# A nanobody against a VapC ribonuclease

A tryptophan in a loop near the C-terminus is the landmark of this binding site. Around it lie strands bearing a lysine and several nonpolar side chains, and beyond them a helical face with a phenylalanine. The target is a bacterial PIN domain ribonuclease of the VapC toxin family, and the binder is a 124-residue nanobody. All structures and binding outcomes described here are computed, not measured.

Target sequence: MAVIQKFKNMEVGQIAISSISVSELQHGVSKSKYREQNSKRLEEFLTPFQILPYDEQASQFYGGIRSQIENQGDIIGPLDLLIAAHALSRNLTLFTNNEKEFKRVPTLRIENWAN

Starting nanobody: QVQLQESGGGLVQAGGSLKLSCTASGLTSSIIEMGWFRQIARKKREFVASIIPLFGFTNYLDSVKGRFIISRDDAKNTLYLQMNSLKPEDTAVYYCAALELTKVGGRLTATPYWGQGTQVTVSS

Predicted starting complex, target first:
């Protein structure tokens, strides 16, 4: 199932979404019964978001964080780790309801809906 | 304005089932996700389940996966949580929630809306 993680700029409250999360949504659309219709719905859904590309800077954070988590003896889902690295590389807060998974990532700021 | 009202809570024995309902008014296309949270006294609200209305995609807290089923009836503007195989640790106040994205001053802002809560008590 696609899980939509969001990024939040805490100074201004601005919401954005990682291209990794968009990729997961595109996979969900491609697996759906009404692919063409759901592709249009996805375009509409994404219209208000700023989509942040996963870039080389995010990759550098990923390498460091993965090494740290491995040294702790912990495991985090591979896509979740990419999203966490992306948030850190942009100095953004991860807006997620899956706090237990992401609190394993050192220095990552996390909020959920209840914050 | 979005307003949410829960019902269906109560007392049930371990192993039992309950179905929670949340009726909603004022929903707009700006509501991108709806869900259920729960709160045990002296703890923060814990995510339980969510659904993306546009696609019907769902997500669950690991400890409830396979036991709880979130669903929605668009015609009735009602969100449901079918809770099966209930355990004493599921005892909590359950809240319906909706997440709205709007632009305020040119910035995309996420605003959660909450119902009043309904008590679920699972006896051992």
């Amino acid at each position: 199932m696609a899980v939509i993680q969001k990024f939040k700029n805490m100074e201004v409250g601005q919401i954005a979404i990682s291209s990794i999360s968009v990729s997961e949504l595109q996979h969900g659309v491609s697996k759906s019964k009404y692919r063409e219709q759901n592709s249009k719905r996805l375009e509409e859904f994404l219209t208000p978001f700023q989509i942040l590309p996963y870039d080389e800077q995010a990759s550098q954070f990923y390498g460091g964080i993965r090494s740290q988590i491995e040294n702790q003896g912990d495991i985090i889902g591979p896509l979740d780790l990419l999203i966490a690295a992306h948030a850190l590389s942009r100095n953004l807060t991860l807006f997620t309801n899956n706090e237990k998974e992401f609190k394993r990532v050192p220095t990552l700021r996390i909020e959920n809906w209840a914050n | 304005q979005v307003q949410l009202q829960e019902s269906g809570g109560g007392l049930v024995q371990a192993g039992g089932s309950l179905k929670l309902s949340c009726t909603a008014s004022g929903l707009t296309s700006s509501i991108i996700e709806m869900g259920w949270f729960r709160q045990i006294a002296r703890k923060k609200r814990e995510f339980v389940a969510s659904i993306i209305p546009l696609f019907g995609f769902t997500n669950y807290l690991d400890s409830v996966k396979g036991r709880f089923i979130i669903s929605r009836d668009d015609a009735k503007n009602t969100l449901y949580l079918q809770m099966n195989s209930l355990k004493p640790e599921d005892t909590a106040v359950y809240y319906c929630a909706a997440l709205e994205l709007t632009k305020v001053g040119g910035r995309l802002t996420a605003t959660p809306y909450w119902g009043q809560g309904t008590q679920v008590t699972v006896s051992s």

Residues are numbered sequentially along each chain, not by an antibody scheme. Each round makes substitutions in the working design, the best nanobody so far.

## Round 1

Following I to W at position 52, R to T at 107 and L to H at 108, the complex shows impaired predicted binding. In CDR2, W52 adds target F45 to its contacts. In CDR3, T107 trades target V12 for Q14, while H108 keeps a backbone hydrogen bond with target I15 and adds a bond to the P48 backbone. Binder F55, however, loses target R41 and L42, perhaps because the bulky tryptophan shifts CDR2.

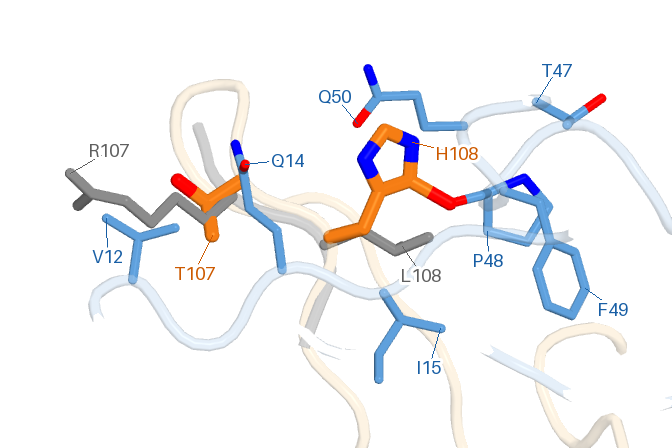
L to H at position 108 and R to T at 107, with old side chains gray, new ones orange, and target residues including V12, Q14, I15 and P48 blue. In every panel, a dashed line is a polar contact in that particular model; some don't hold up in repeat predictions, and the text doesn't count them.

## Round 2

In silico, I to M at position 32, F to N at 55 and L to N at 108 should lower affinity sharply. The original residues, one from each CDR, cover nonpolar surface that includes target I15, F45 and F49. The variant cannot be placed reliably, so there are no new contacts to show which substitution is responsible.

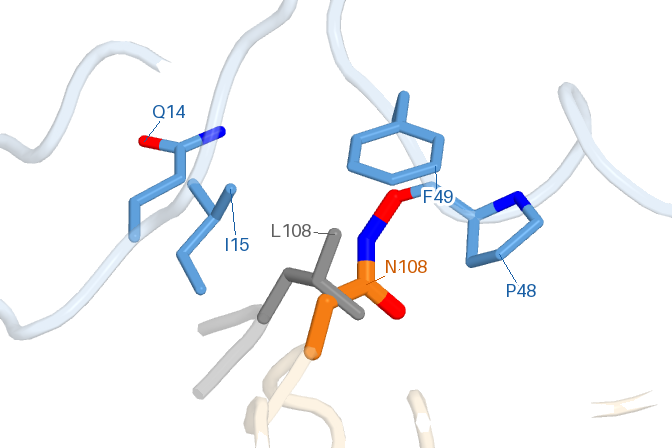
L to N at position 108, with target Q14, I15, P48 and F49.

## Round 3

As long as N to K at position 59 and L to N at 101 are included, the binder is expected to fall far short of the working design. Binder N59 originally rests against target V3, and binder L101 against target F49. No dependable complex emerges. Putting an amide beside an aromatic ring may cost hydrophobic contact, although the new charge could also be responsible.

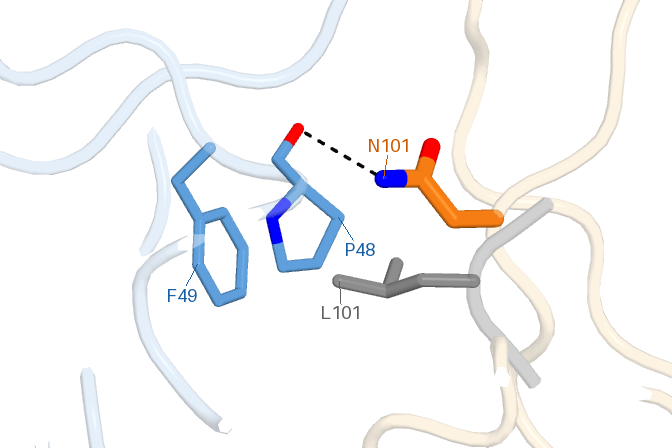
L to N at position 101, with target P48 and F49.

## Round 4

Modelling F to I at position 55 and L to I at both 101 and 108 places the variant below the working design. Binder I55 loses target F45, and both CDR3 isoleucines lose target F49. Binder I108 also gives up the backbone bond with target I15. All three positions stay hydrophobic, which suggests a problem of shape.

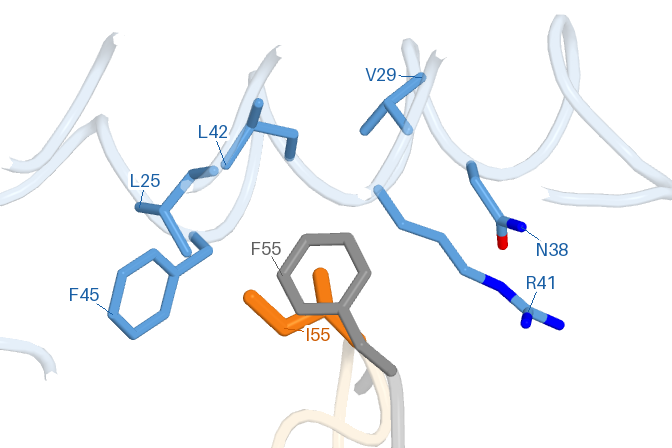
F to I at position 55, with target R41, L42 and F45.

## Round 5

With L to W at position 54, G to S at 106 and A to I at 110 in place, predicted binding is about the same as for the working design. Binder W54 keeps target F45 and bonds through its backbone to target R41, while binder S106 finds no lasting partner. Binder I110 extends to target F95, but binder L108 loses its backbone bond with target I15. Gains and losses may cancel, and the starting design stays.

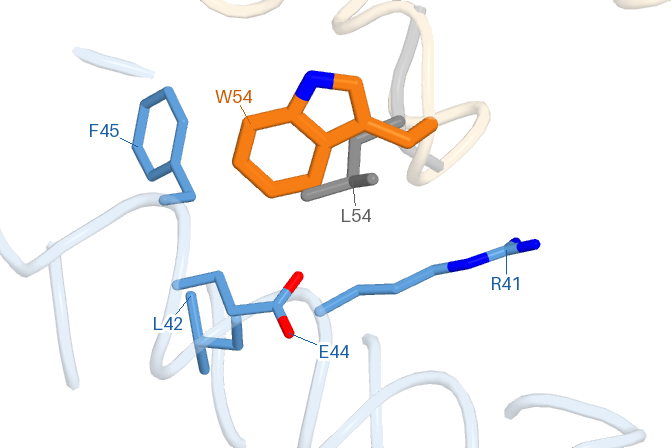
L to W at position 54, with target R41, L42, E44 and F45.

## Round 6

Think of L to V at position 54 and L to N at 108 as a predicted upgrade to binding. The smaller binder V54 keeps target F45 and lets go of R41. Binder N108 exchanges packing against target P48 and F49 for a more polar attachment, hydrogen bonding with target Q14 and the backbones of I15 and P48.

An amide plausibly suits these available backbone groups, though neither substitution is tested alone and the same asparagine does not rescue round 2. Both substitutions enter the working design.

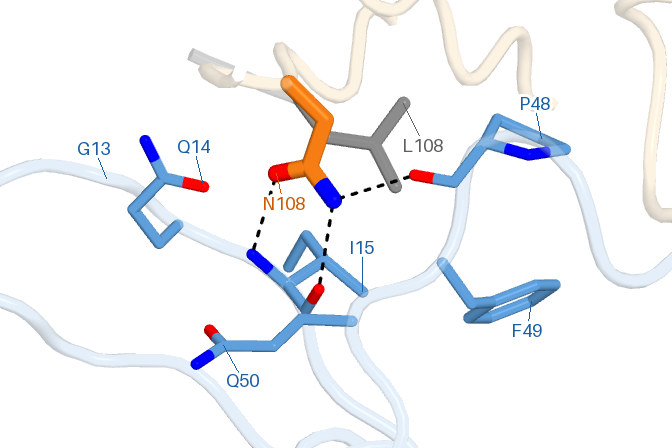
L to N at position 108, with target Q14, I15, P48 and F49.

## Round 7

Following P to V at position 53, F to L at 55 and L to V at 101, the complex shows greatly impaired predicted binding. Binder F55 now only grazes the target, and its replacement lies against target R41, L42 and F45. However, binder V54 loses target F45, and binder V101 loses target I15 and F49. Position 53 has no stable contact either way, so any cost of removing the proline probably arises through the shape of CDR2.

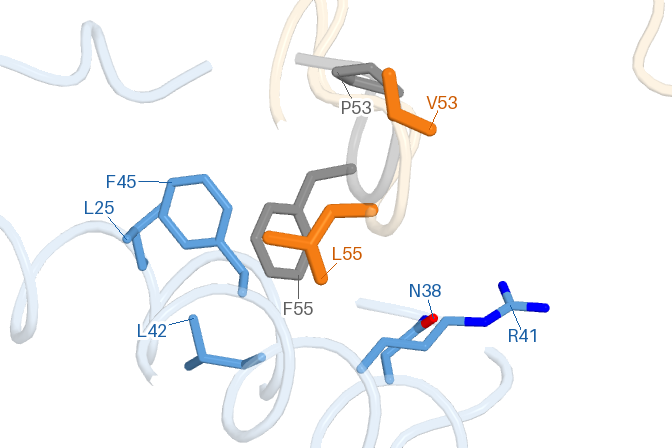
F to L at position 55 and P to V at 53, with target N38, R41, L42 and F45.

## Round 8

In silico, N to L at position 108 and P to D at 112 should lower affinity greatly. The variant has no trustworthy bound structure. Leucine removes the amide beside target I15 and P48, but the starting design accommodates it. Suspicion therefore falls more on binder D112, which replaces a rigid ring with a charge near target W113.

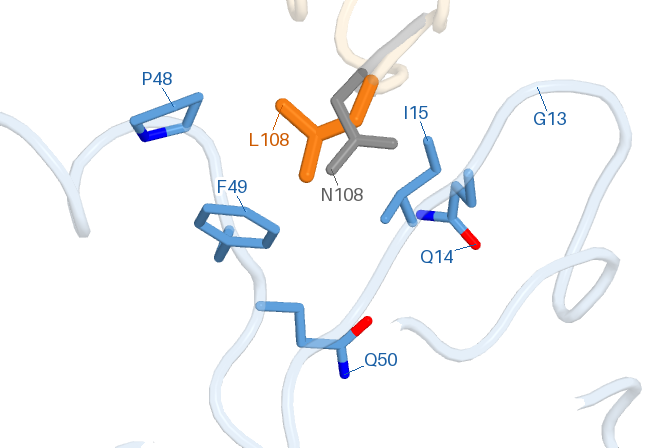
N to L at position 108, with target Q14, I15, P48 and F49.

## Round 9

As long as it carries F to I at position 57 and N to R at both 59 and 108, the binder is predicted to trail the working design by a wide margin. Binder R108 still hydrogen bonds with target Q14, I15 and P48. The likelier damage is in CDR2, where I57 loses target A2 and only brushes L25, and R59 leaves target V3.

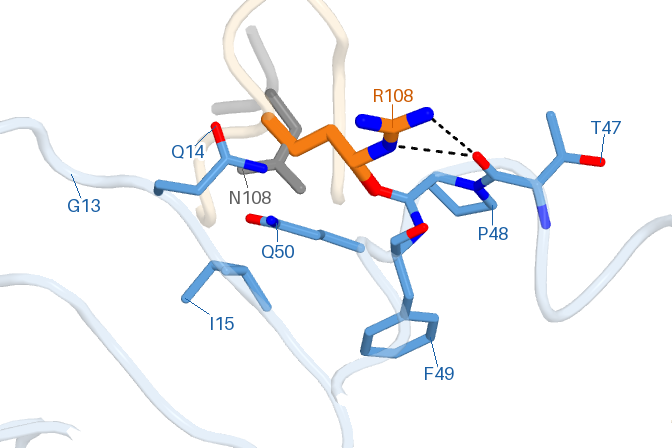
N to R at position 108, with target Q14, I15, P48 and F49.

## Round 10

Modelling L to V at position 101 and A to L at 110 places the variant about level with the working design. Binder V101 keeps target I15 and P48 but no longer reaches F49. Binder L110 spans target K6, I15 and F95, where alanine meets only I15. Lengthening one side chain may offset shortening the other. The working design is unchanged.

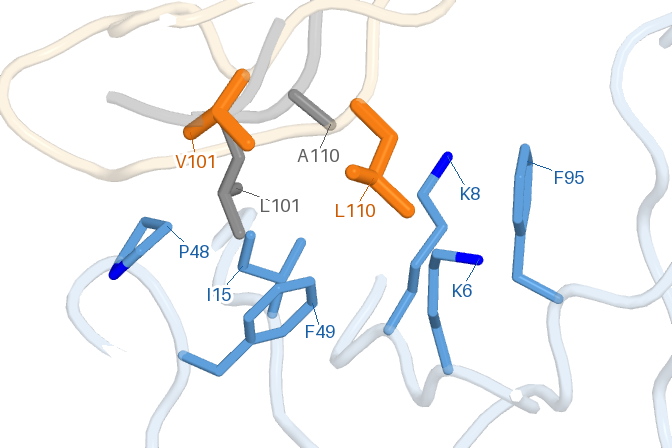
L to V at position 101 and A to L at 110, with target K6, I15, P48, F49 and F95.

## Round 11

With F to L at position 55, L to V at 101 and A to L at 110 in place, predicted binding is stronger than for the working design. Only position 55 differs from round 10, so its leucine earns the credit in this background. Where phenylalanine skims target L25 and N38, leucine settles against target G28, V29 and N38, apparently fitting the helices more closely.

All three substitutions are carried forward. Two also appear in round 7, which points toward the lost proline as the problem there, although position 110 differs too.

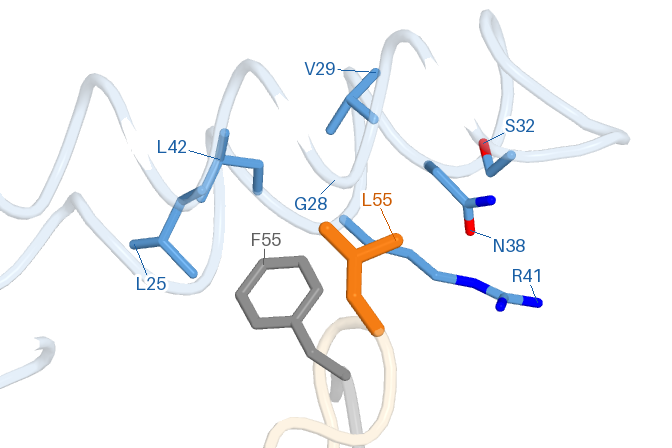
F to L at position 55, with target L25, G28, V29 and N38.

## Round 12

Think of L to V at position 55, G to F at 106 and L to D at 110 as a large downgrade to predicted binding. Binder V55 shifts to target L25, and the backbone of binder F106 bonds to target Q14. Binder D110 forms a salt bridge with target K8 but loses K6 and F95. The ion pair may not repay the cost of stripping water from a carboxylate beside target I15.

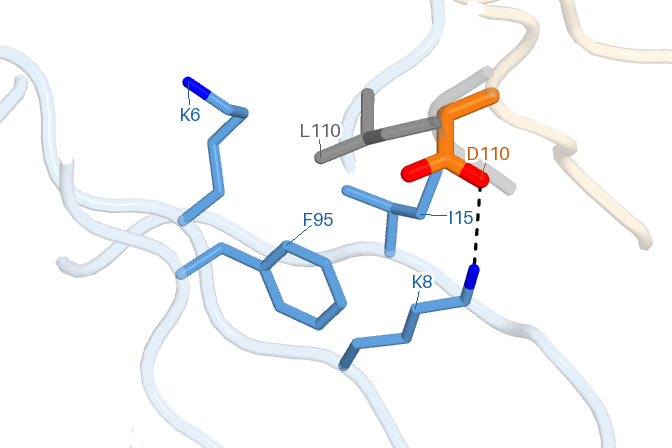
L to D at position 110, with target K6, K8, I15 and F95.

## Round 13

Following L to A at position 55, T to V at 102 and G to T at 106, the complex shows improved predicted binding. Binder A55 gives up target G28 and V29 but gains a backbone hydrogen bond to target N38, and neighbouring binder F57 regains target G28. Binder T106 bonds through its backbone to target Q14, while position 102 still has no steady partner.

A small side chain at 55 may let the main chain approach the helix, but the contributions cannot be separated. All three substitutions join the working design.

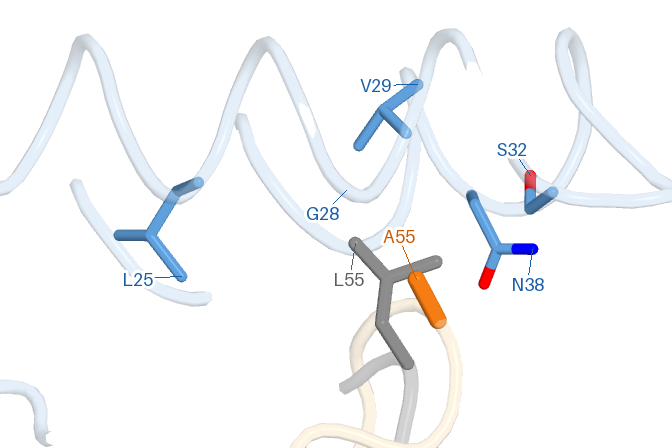
L to A at position 55, with target G28, V29 and N38.

## Round 14

In silico, G to E at position 35, I to L at 52 and F to Y at 57 should lower affinity steeply. Binder E35 bonds to target N97 and presses on W113, which loses its contact with binder E33. Binder L52 adds target I4, and binder Y57 bonds to the target A2 backbone while leaving M1 and G28. The new bonds do not explain the decline; burying polar groups may cost more than they return.

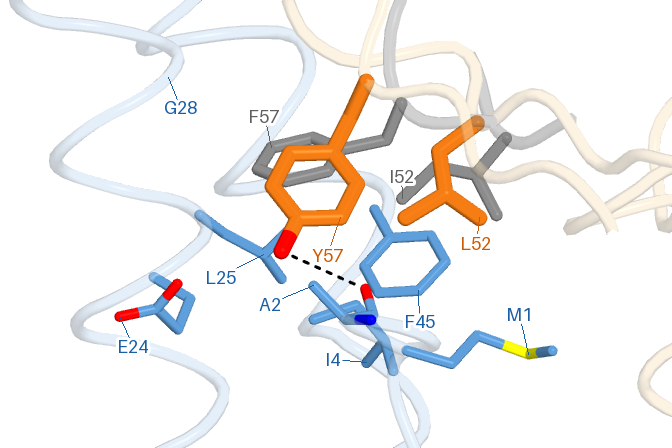
F to Y at position 57 and I to L at 52, with target M1, A2, I4, L25, G28 and F45.

## Round 15

As long as I to T at position 52, N to D at 108 and P to L at 112 are included, the binder is expected to underperform the working design severely. The original residues meet target F45, G13 and Q14, and W113, respectively. The variant has no credible placement, leaving reduced hydrophobic contact, added charge and a looser CDR3 as possible causes.

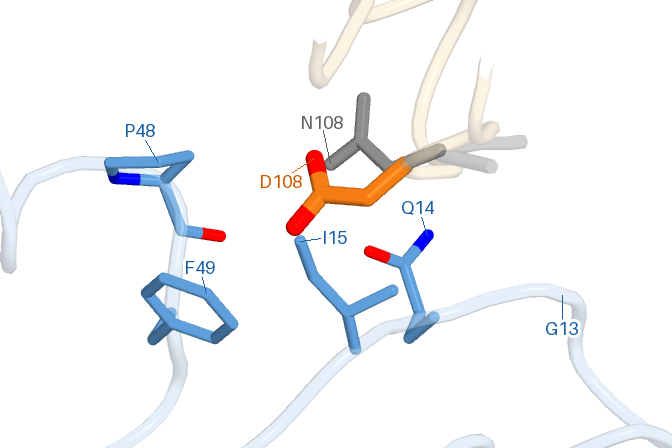
N to D at position 108, laid onto the earlier design's pose, with target G13, Q14 and I15.

## Round 16

Modelling V to S at position 54, L to F at 99 and V to L at 101 places the variant far below the working design. Its binding geometry is uncertain. Leucine at 101 is tolerated in earlier designs, so the other substitutions are likelier causes. Serine offers little nonpolar surface to target L42 and F45, and phenylalanine may crowd the space binder L99 fills among target K6, F95 and W113.

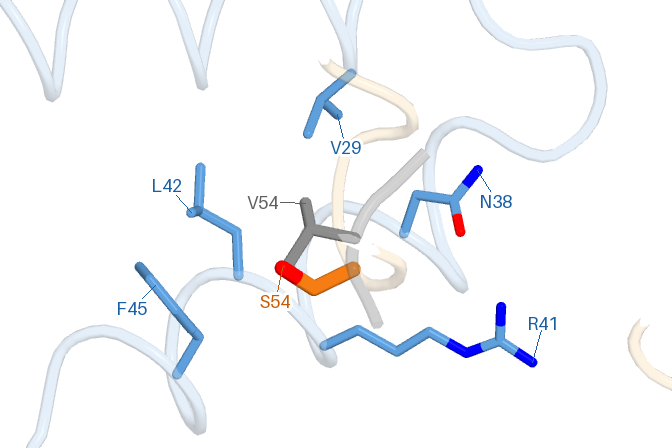
V to S at position 54, with target R41, L42 and F45.

## Round 17

With I to N at position 52 and P to L at 112 in place, predicted binding is far weaker than for the working design. As in round 15, a polar residue replaces the isoleucine on target F45, the proline on target W113 disappears, and no reliable complex results. At least one of these binder residues appears important, but the pairing hides which.

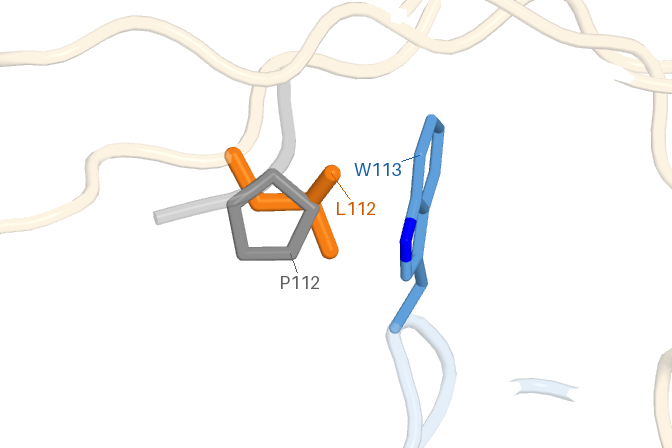
P to L at position 112, laid onto the earlier design's pose, with target W113.

## Round 18

Think of F to W at position 57 and V to I at 101 as a predicted downgrade to binding. Binder I101 adds target F49, but binder W57 moves from target M1, L25 and G28 to A2 and I4. Binder A55 also loses its hold on target N38, suggesting that the larger ring pushes CDR2 away from the helices.

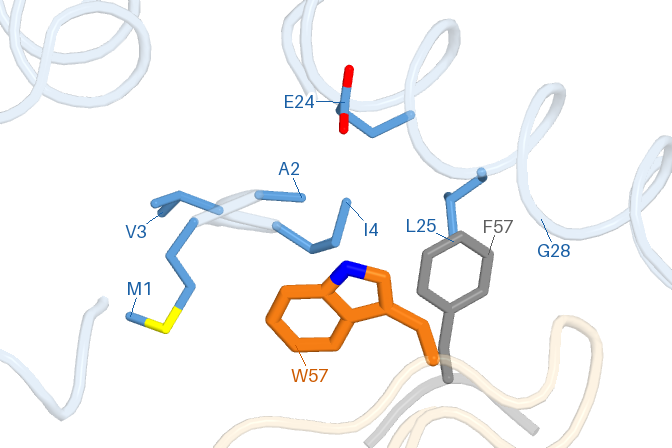
F to W at position 57, with target M1, A2, I4, L25 and G28.

## Round 19

Following A to Q at position 55 and N to Y at 108, the complex shows impaired predicted binding. Binder Q55 trades the bond to target N38 for contact with L25 and G28. Binder Y108 keeps a backbone bond with target G13 and lies against I15 and P48, but loses the bond to Q14. Both larger residues exchange hydrogen bonding for packing, which seems a poor trade here.

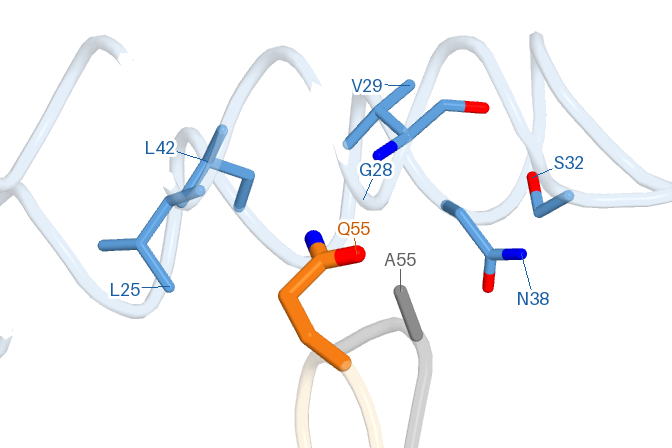
A to Q at position 55, with target L25, G28 and N38.

## What the target wants from a binder

The best design comes from round 13 and is predicted to bind far better than the start. It carries V54 and N108 from round 6, V101 and L110 from round 11, and A55, V102 and T106 from round 13.

Final nanobody: QVQLQESGGGLVQAGGSLKLSCTASGLTSSIIEMGWFRQIARKKREFVASIIPVAGFTNYLDSVKGRFIISRDDAKNTLYLQMNSLKPEDTAVYYCAALEVVKVGTRNTLTPYWGQGTQVTVSS

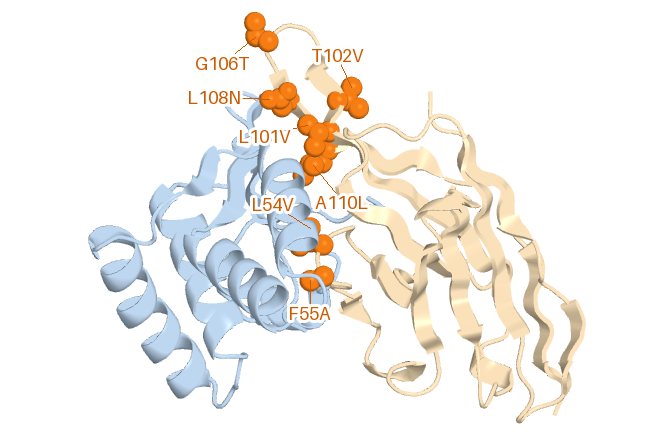
The whole final complex, with the target pale blue, the binder pale orange and side chains that differ from the start as orange spheres.

The predictions favor a largely nonpolar surround for target W113, supplied by binder F37, A97, L99, P112 and W114, with binder E33 forming a salt bridge to target K6. On the helical face, they favor aliphatic binder residues at 52 and 54 against target F45, phenylalanine at 57 against target L25 and G28, and a small residue at 55 whose backbone can reach target N38.

In CDR3, they favor aliphatic side chains at 101 and 110 around target I15, with binder T106 and N108 hydrogen bonding along target G13 and Q14.

The disfavored designs include those that remove binder P53 or P112, put polar residues at 52, 54 or 101, replace F57, or add charge at 35, 59, 108 or 110. Each of these warnings rests on substitutions made in combination. A new hydrogen bond or salt bridge does not ensure better predicted binding, especially when nearby packing is lost.